# Mutations at the interface of a helical minibinder and UreE

The starting design was a 63-residue minibinder that laid two helices across β-strands and adjoining loops of its target, the urease accessory protein UreE from *Agrobacterium fabrum*.

Target sequence: MLRVTSYHPAGTPGDEPSGYVTLAHDQRHLRRKLLHLQNDEMVMLDLKEAVLFAHGDLLVVENGDLIEVRAADEKLFEIKAKDRLHLIELAWHLGNRHLAAQIEEERILILRDHVIRAMLEGLGATVRDVEEPFQPARGAYHAHGGHSHDHGQGHHHHDHG

Starting design: NEPPLPDYNDPEFASLQRQARAVRRALRALGPGEAPELRARLEARSRELDYRILQYFLALRAQ

Computed backbone of the complex, before any changes:
């Protein structure tokens, strides 16, 4: 079994990857983990610090091979709004509920949740089922994937608005 | 640029890896929605094997 102790961010110039691992969004915040490759071979990820891996990041295997991290297709809702201001307002409501969201210029993607769908439709959103890679937005002060404080501790978190 | 690699050829460690690969191949062979109870059992077994492999790796690395 080979180890991975470093990585290159997506877009780093270099050699082509020799393999890949496909991970959902909630499987990409890692420090130490046995990873199963596309061919069912295994590598042991063993980093000094946790990393939130993105699609296209390259794991550096100790034998010199590169393994690409690929974002898995996930069952999502695609959320569209009537205009840009309405989309911004929808994103605010989702953020106030601490939901993971991928925010794009003309749509938002979230994990499927029947209660959240009802809320969004009640706010006038158009909601559609999709299956696509999910890369939720990072917070502005995100430091190494560990930014969030304990959500059960009232005073640090703002309410809603 | 090939650094020296630890020898992880321990027979028990290799057996765990073979079992984990076999379970993952069985999971990959299932179609969407096919055999949901078998899928759940294989997923649980895969998590158990991955945990044991990690613990074995850490024990070997500490030697």
């Amino acid at each position: 079994m080979l180890r991975v102790t470093s990585y290159h961010p997506a877009g780093t110039p270099g050699d082509e990857p020799s393999g890949y691992v496909t991970l959902a969004h909630d499987q990409r915040h890692l420090r130490r983990k046995l990873l199963h490759l596309q061919n069912d071979e295994m590598v042991m990820l063993d980093l000094k610090e946790a990393v939130l891996f993105a699609h296209g990041d390259l794991l550096v295997v100790e034998n010199g091979d590169l393994i690409e991290v690929r974002a898995a297709d996930e069952k999502l809702f695609e959320i569209k709004a009537k205009d840009r201001l309405h989309l911004i307002e929808l994103a605010w409501h989702l953020g106030n509920r601490h939901l993971a969201a991928q925010i794009e210029e003309e749509r938002i993607l979230i994990l499927r949740d029947h209660v959240i769908r009802a809320m969004l439709e009640g706010l006038g959103a158009t909601v559609r089922d999709v299956e696509e890679p999910f890369q939720p937005a990072r917070g502005a002060y995100h430091a190494h994937g560990g930014h969030s404080h304990d959500h059960g501790q009232g005073h640090h978190h703002h309410d809603h608005g | 640029n090939e650094p020296p690699l630890p020898d992880y050829n321990d027979p028990e460690f290799a057996s765990l890896q073979r079992q984990a690969r076999a379970v993952r191949r069985a999971l990959r062979a299932l179609g969407p929605g096919e055999a949901p109870e078998l899928r759940a059992r294989l997923e649980a077994r895969s998590r158990e094997l991955d945990y044991r492999i990690l613990q074995y790796f850490l024990a070997l690395r500490a030697q």

Every structure and effect described here was computed by a predictive model, and none was measured.

On binder helix 1, F13, Q17 and A20 covered the target's M1 and M42, R24 lay against target H36, and R21, R25 and R28 faced the target's acidic D40/E41 pair. On helix 2, D50 hydrogen-bonded to target H36, while I53, L54, F57 and L58 covered the target's L34, M44, R3 and R32. Binder R61 formed a salt bridge with target D46.

Each design was compared with the parent sequence, meaning the best one up to that point.

## 1. L54E

Predicted binding by the L54E variant resembled that of the parent sequence, which was retained. On helix 2, the leucine had rested on target R32 and M44. Glutamate instead paired with target K33 and met L34, hydrogen-bonding to its backbone. Binder R21 lost its salt bridge to target E41, so gains and losses may have cancelled.

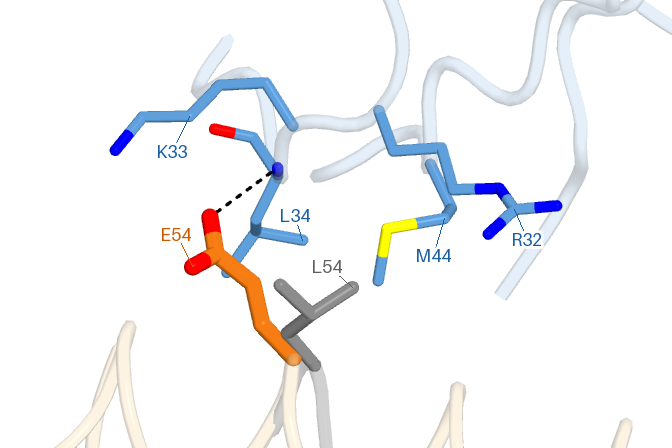
L54E beside target R32, K33, L34 and M44, with the old side chain gray, the new one orange and target residues blue. Only one of the repeated predictions is pictured each time, with dashes for its possible hydrogen bonds; the text counts only contacts that most of the models share.

## 2. I53F

The computed effect of I53F on binding was strongly negative. The isoleucine on helix 2 had sat against target L34, and with phenylalanine the binder could not be placed reliably. The ring may have been too bulky for that spot.

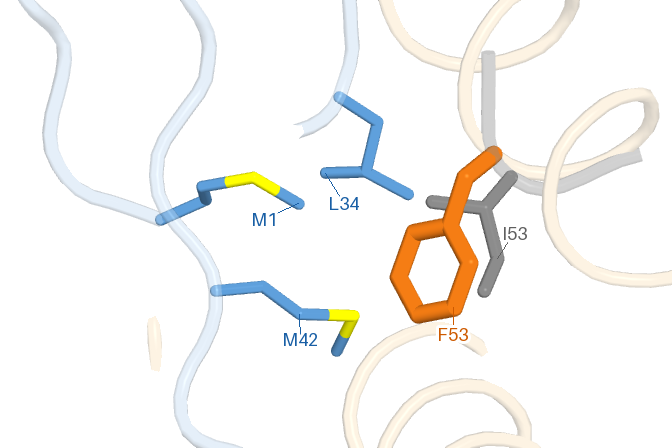
I53F with target M1, L34 and M42, the old binder superposed on the new pose.

## 3. R21S

Given R21S, the design was expected to fall short of the parent sequence in binding UreE. Arginine had reached from helix 1 across target D40 to pair with E41, whereas serine only grazed target D40 and M42. This acidic patch probably favored a long, positive side chain.

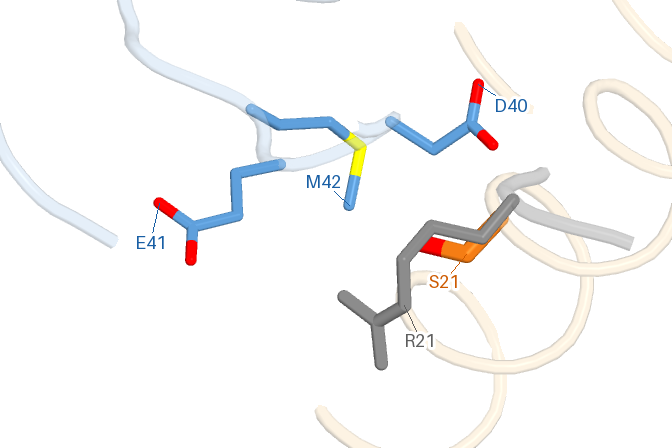
R21S near target D40, E41 and M42.

## 4. L5N, R21Y, I53L and L58Y

For L5N, R21Y, I53L and L58Y together, the prediction came down to worse binding. Binder Y21 stayed against target D40 but lacked the salt bridge to E41. On helix 2, L53 still met target L34, and Y58 added hydrogen bonds to target R32 and D46. N5, in the binder's N-terminal loop, made only glancing contact. The missing charge at 21 echoed R21S, although no mutation could be blamed individually.

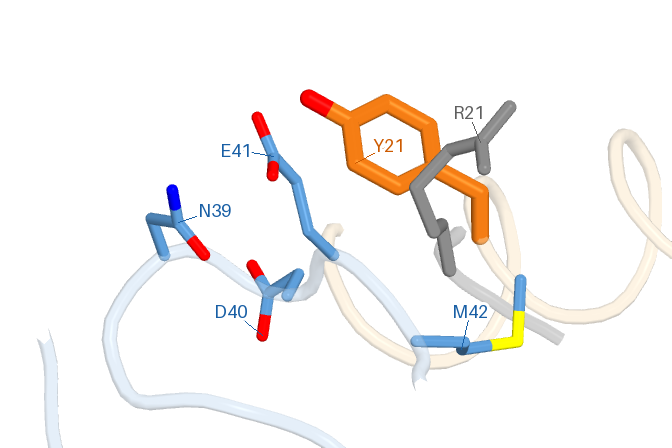
R21Y with target N39, D40, E41 and M42.

## 5. L58W

Placed in the parent sequence, L58W shifted predicted binding unfavorably. The tryptophan on helix 2 lay against target D46 instead of R32, and neighboring binder L54 lost its hold on target R32 and M44. The large indole may have disturbed the packing around it.

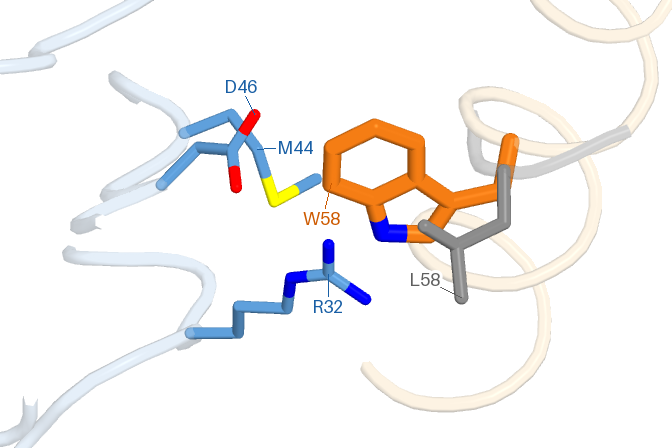
L58W among target R32, M44 and D46.

## 6. F57L

F57L was predicted to be affinity-lowering. The phenylalanine on helix 2 had covered target R3 and M44; leucine kept M44 but exchanged R3 for M1. The binder shifted, and its F13, R21 and L54 each lost a contact, suggesting that the ring had helped seat both helices.

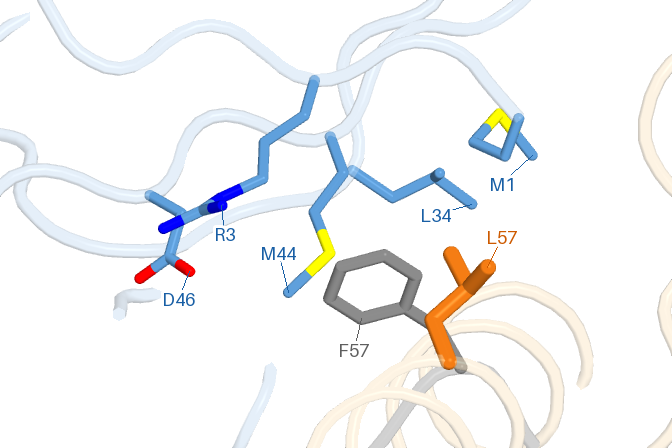
F57L with target M1, R3, L34, M44 and D46.

## 7. N1S, P6Y, F13W and R28Y

With N1S, P6Y, F13W and R28Y, modelled binding trailed that of the parent sequence. In the binder's loop, S1 remained free and Y6 reached target R3 and E62. On helix 1, W13 lost target M1, while Y28 traded the salt bridge with target D40 for hydrogen bonds to the backbone of L37, Q38 and N39. Binder R21 also left the acidic patch, so lost charge pairing may have outweighed the additions.

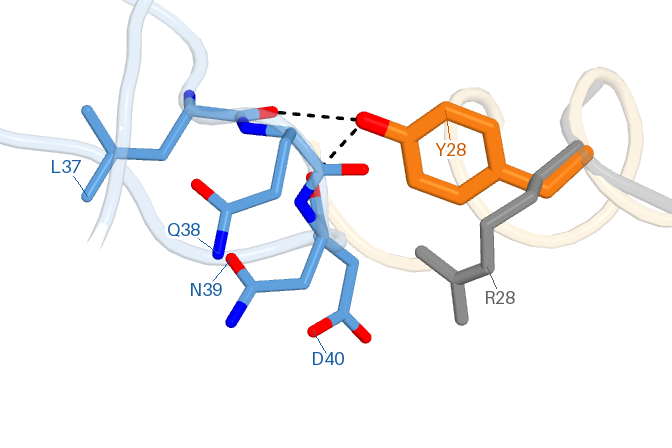
R28Y with target L37, Q38, N39 and D40, the old binder overlaid on the new pose.

## 8. Q17S

Q17S had a negative effect on predicted binding. Glutamine had extended from helix 1 onto target M1 and M42, which serine scarcely reached. Although glutamine is polar, its methylene groups can pack against methionine, and that length was probably what mattered.

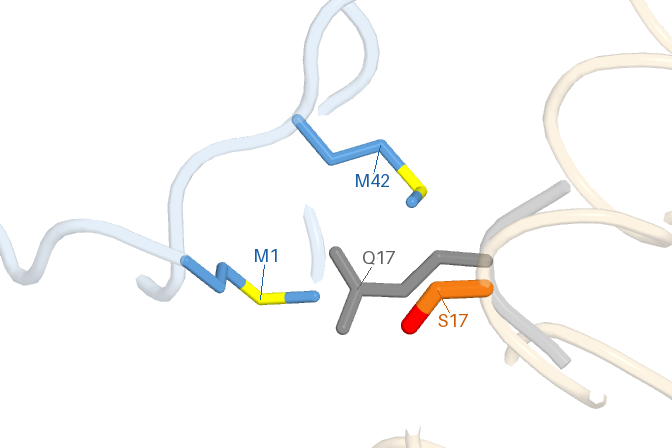
Q17S beside target M1 and M42.

## 9. P3N, R24N, D50Y and R61S

Carrying P3N, R24N, D50Y and R61S, the design was expected to bind far less well than the parent sequence. No trustworthy arrangement of the complex emerged. Binder P3 had had no regular partner, but R24 and D50 had both met target H36, and R61 had paired with target D46. Several supports changed at once, and their costs could not be separated.

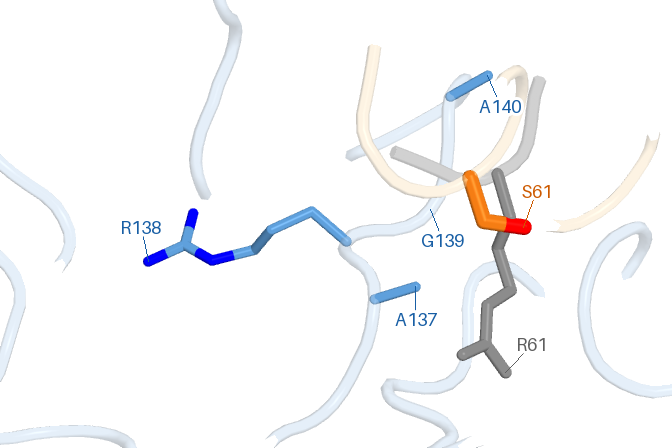
R61S with target A137, R138, G139 and A140, the old binder superposed on the new pose.

## 10. D50R

The forecast for D50R was, in short, much worse binding. The aspartate on helix 2 had nestled against target L34 and H36, hydrogen-bonding to the histidine. With arginine, the binder's position became uncertain. A long, positive side chain presumably could not stand in for a short hydrogen-bond acceptor.

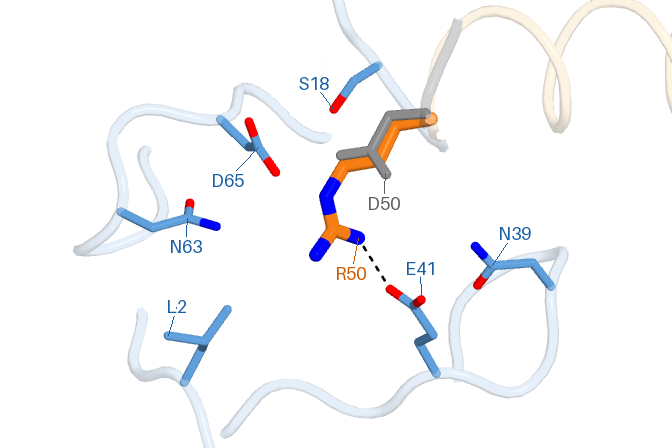
D50R with target L2, S18, N39, E41, N63 and D65, the old binder overlaid on the new pose.

## 11. E2L, F13A, D50K and F57Y

Introducing E2L, F13A, D50K and F57Y moved computed binding sharply for the worse, and the model settled on no dependable placement. Binder E2 had been free, whereas F13 had covered target M1, and F57 target R3 and M44. After D50R, another positive residue facing target H36 was the natural suspect, though the other mutations may have contributed.

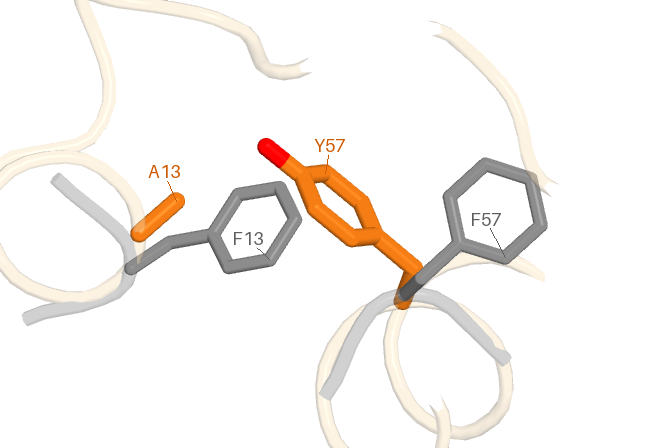
F57Y and F13A, the old binder laid over the new pose, with no target residue near enough to draw.

## 12. L5K

L5K was classed as affinity-preserving in the predictions, and the parent sequence stayed. The leucine in the binder's loop had only brushed target E62, and lysine found no lasting partner, so there was apparently little to lose.

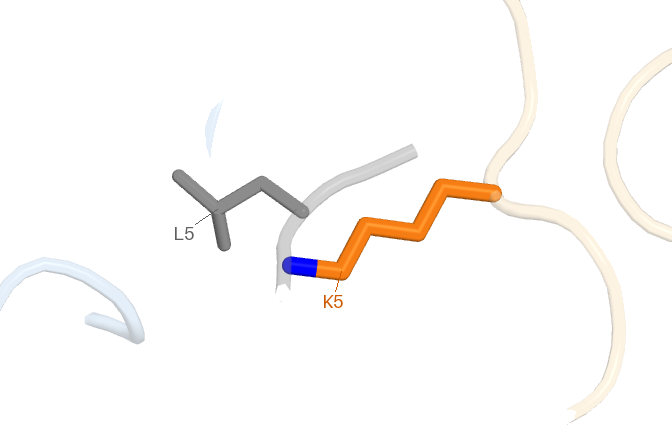
L5K, the old binder superposed on the new pose, with no target residue within drawing range.

## 13. P3H

Modelled binding by the P3H variant was much like that of the parent sequence, so the mutation was not kept. Neither proline nor histidine at this loop position engaged the target consistently, and the rearrangements elsewhere brought no evident net benefit.

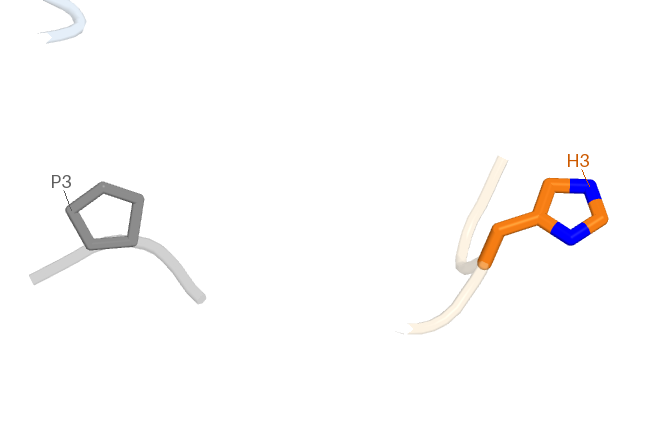
P3H, the old binder overlaid on the new pose, with no target residue close enough to show.

## 14. R24V

The predicted effect of R24V on binding was positive, and this design became the parent sequence. Valine preserved the contact from helix 1 to target H36, while binder R28, one turn along, gained a hydrogen bond to the backbone of target L37. A compact nonpolar group evidently sufficed against the histidine, and removing one of several clustered arginines may have let R28 settle.

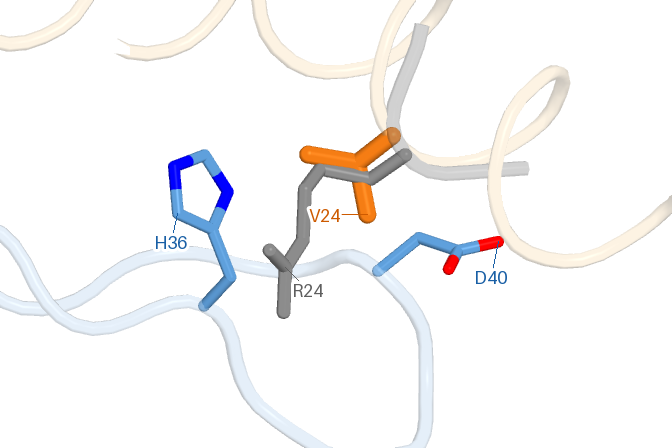
R24V beside target H36 and D40.

## 15. L5Y, S46L, L54E and L58F

Given L5Y, S46L, L54E and L58F, the design was expected to bind slightly better than the parent sequence, and all four were carried forward. Binder Y5 had no steady partner, and L46 only skimmed target H36. Binder E54 again paired with target K33 and bonded to the L34 backbone, this time keeping contact with M44. Binder F58 spread over target R32, M44 and D46, where leucine had met only R32. L54E alone had been neutral in the earlier parent, so the gain could not be assigned to any one mutation.

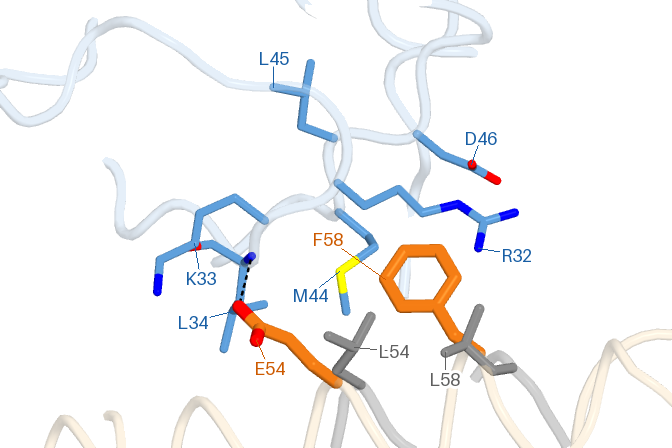
L54E and L58F with target R32, K33, L34, M44, L45 and D46.

## 16. Y8D

For Y8D, the prediction amounted to slightly better binding, and the mutation joined the parent sequence. The tyrosine in the binder's loop had hardly reached target M1, and aspartate made no persistent contact. The contacts did not explain the gain.

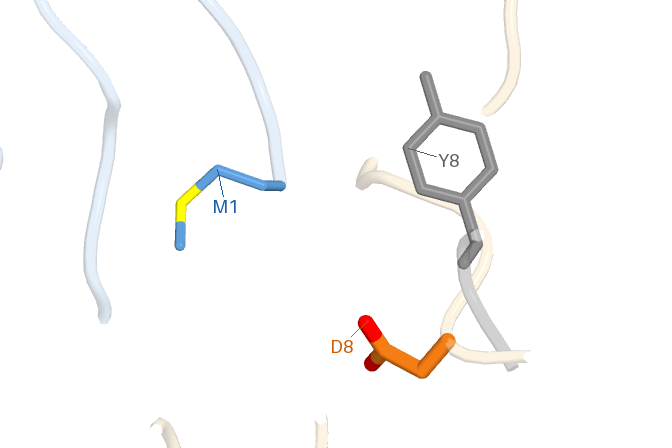
Y8D with target M1.

## 17. Y5L, V24T, E54I and F57W

Together, Y5L, V24T, E54I and F57W shifted predicted binding unfavorably. Binder L5 picked up target M1 and L2, T24 hydrogen-bonded to target H36, and W57 kept the partners of the phenylalanine. Binder I54 still covered target L34 and M44 but gave up the K33 salt bridge and the backbone hydrogen bond. That loss may have contributed, but leucine and glutamate had earlier performed alike at 54, so the cause remained open.

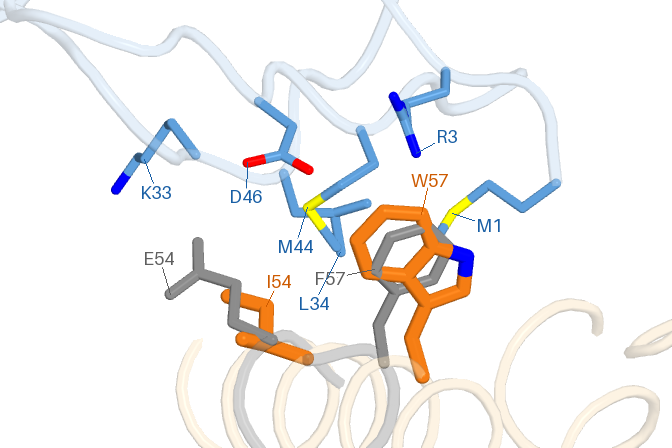
F57W and E54I with target M1, R3, K33, L34, M44 and D46.

## 18. R25N, R28I, F58D and R61A

The combination of R25N, R28I, F58D and R61A was modelled as strongly affinity-lowering. Binder N25 and I28 gave up the salt bridges to target D40, although N25 hydrogen-bonded to it, and A61 could not pair with target D46. Binder D58 formed a salt bridge with target R32 in place of the ring's broad packing. Removing three arginines from their acidic partners probably cost more than that pairing returned.

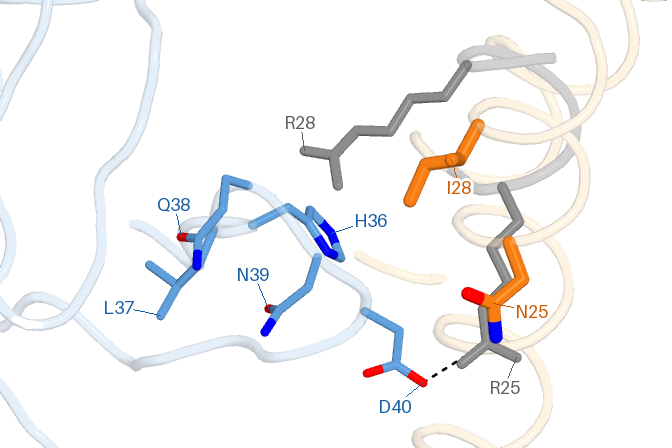
R28I and R25N with target H36, L37, Q38, N39 and D40.

## The final design and what UreE wants from a binder

The best sequence was design 16, carrying L5Y, Y8D, R24V, S46L, L54E and L58F. It was predicted to bind far better than the starting design, with a confidently modelled interface.

Final design: NEPPYPDDNDPEFASLQRQARAVVRALRALGPGEAPELRARLEARLRELDYRIEQYFFALRAQ

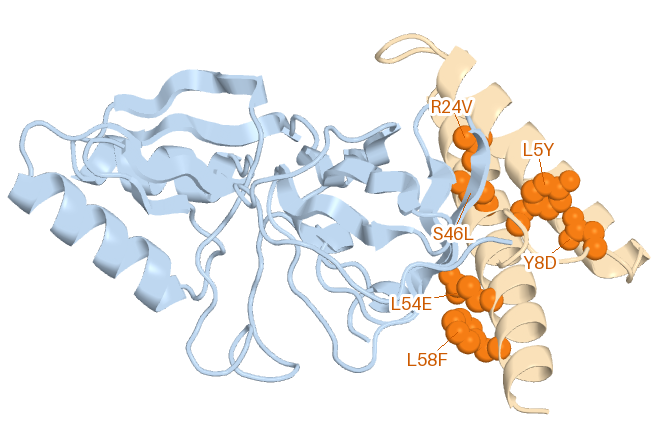
The whole final complex, with the target pale blue, the binder pale orange and side chains that differ from the start as orange spheres.

On binder helix 1, the predictions favored arginines at 21, 25 and 28 facing the target's D40/E41 patch, with the most direct evidence for R21. They also favored a compact valine at 24 against target H36, and enough length at 17 to reach target M1 and M42, with binder F13 alongside.

On helix 2, they favored aspartate at 50 bonding to target H36, isoleucine at 53 on target L34, and phenylalanine at 57 over target M1, R3 and M44. Binder E54 paired with target K33, F58 covered target R32, M44 and D46, and R61 paired with target D46, though none of these three was shown to help on its own.

The changes to avoid, by these predictions, were above all a positive residue at binder position 50, phenylalanine at 53, and stripping several salt-bridging arginines along with the ring at 58. Shortening 17 or 21, leucine at 57 and tryptophan at 58 were also unfavorable. Single mutations in the binder's N-terminal loop mattered little, consistent with an interface carried by the two helices.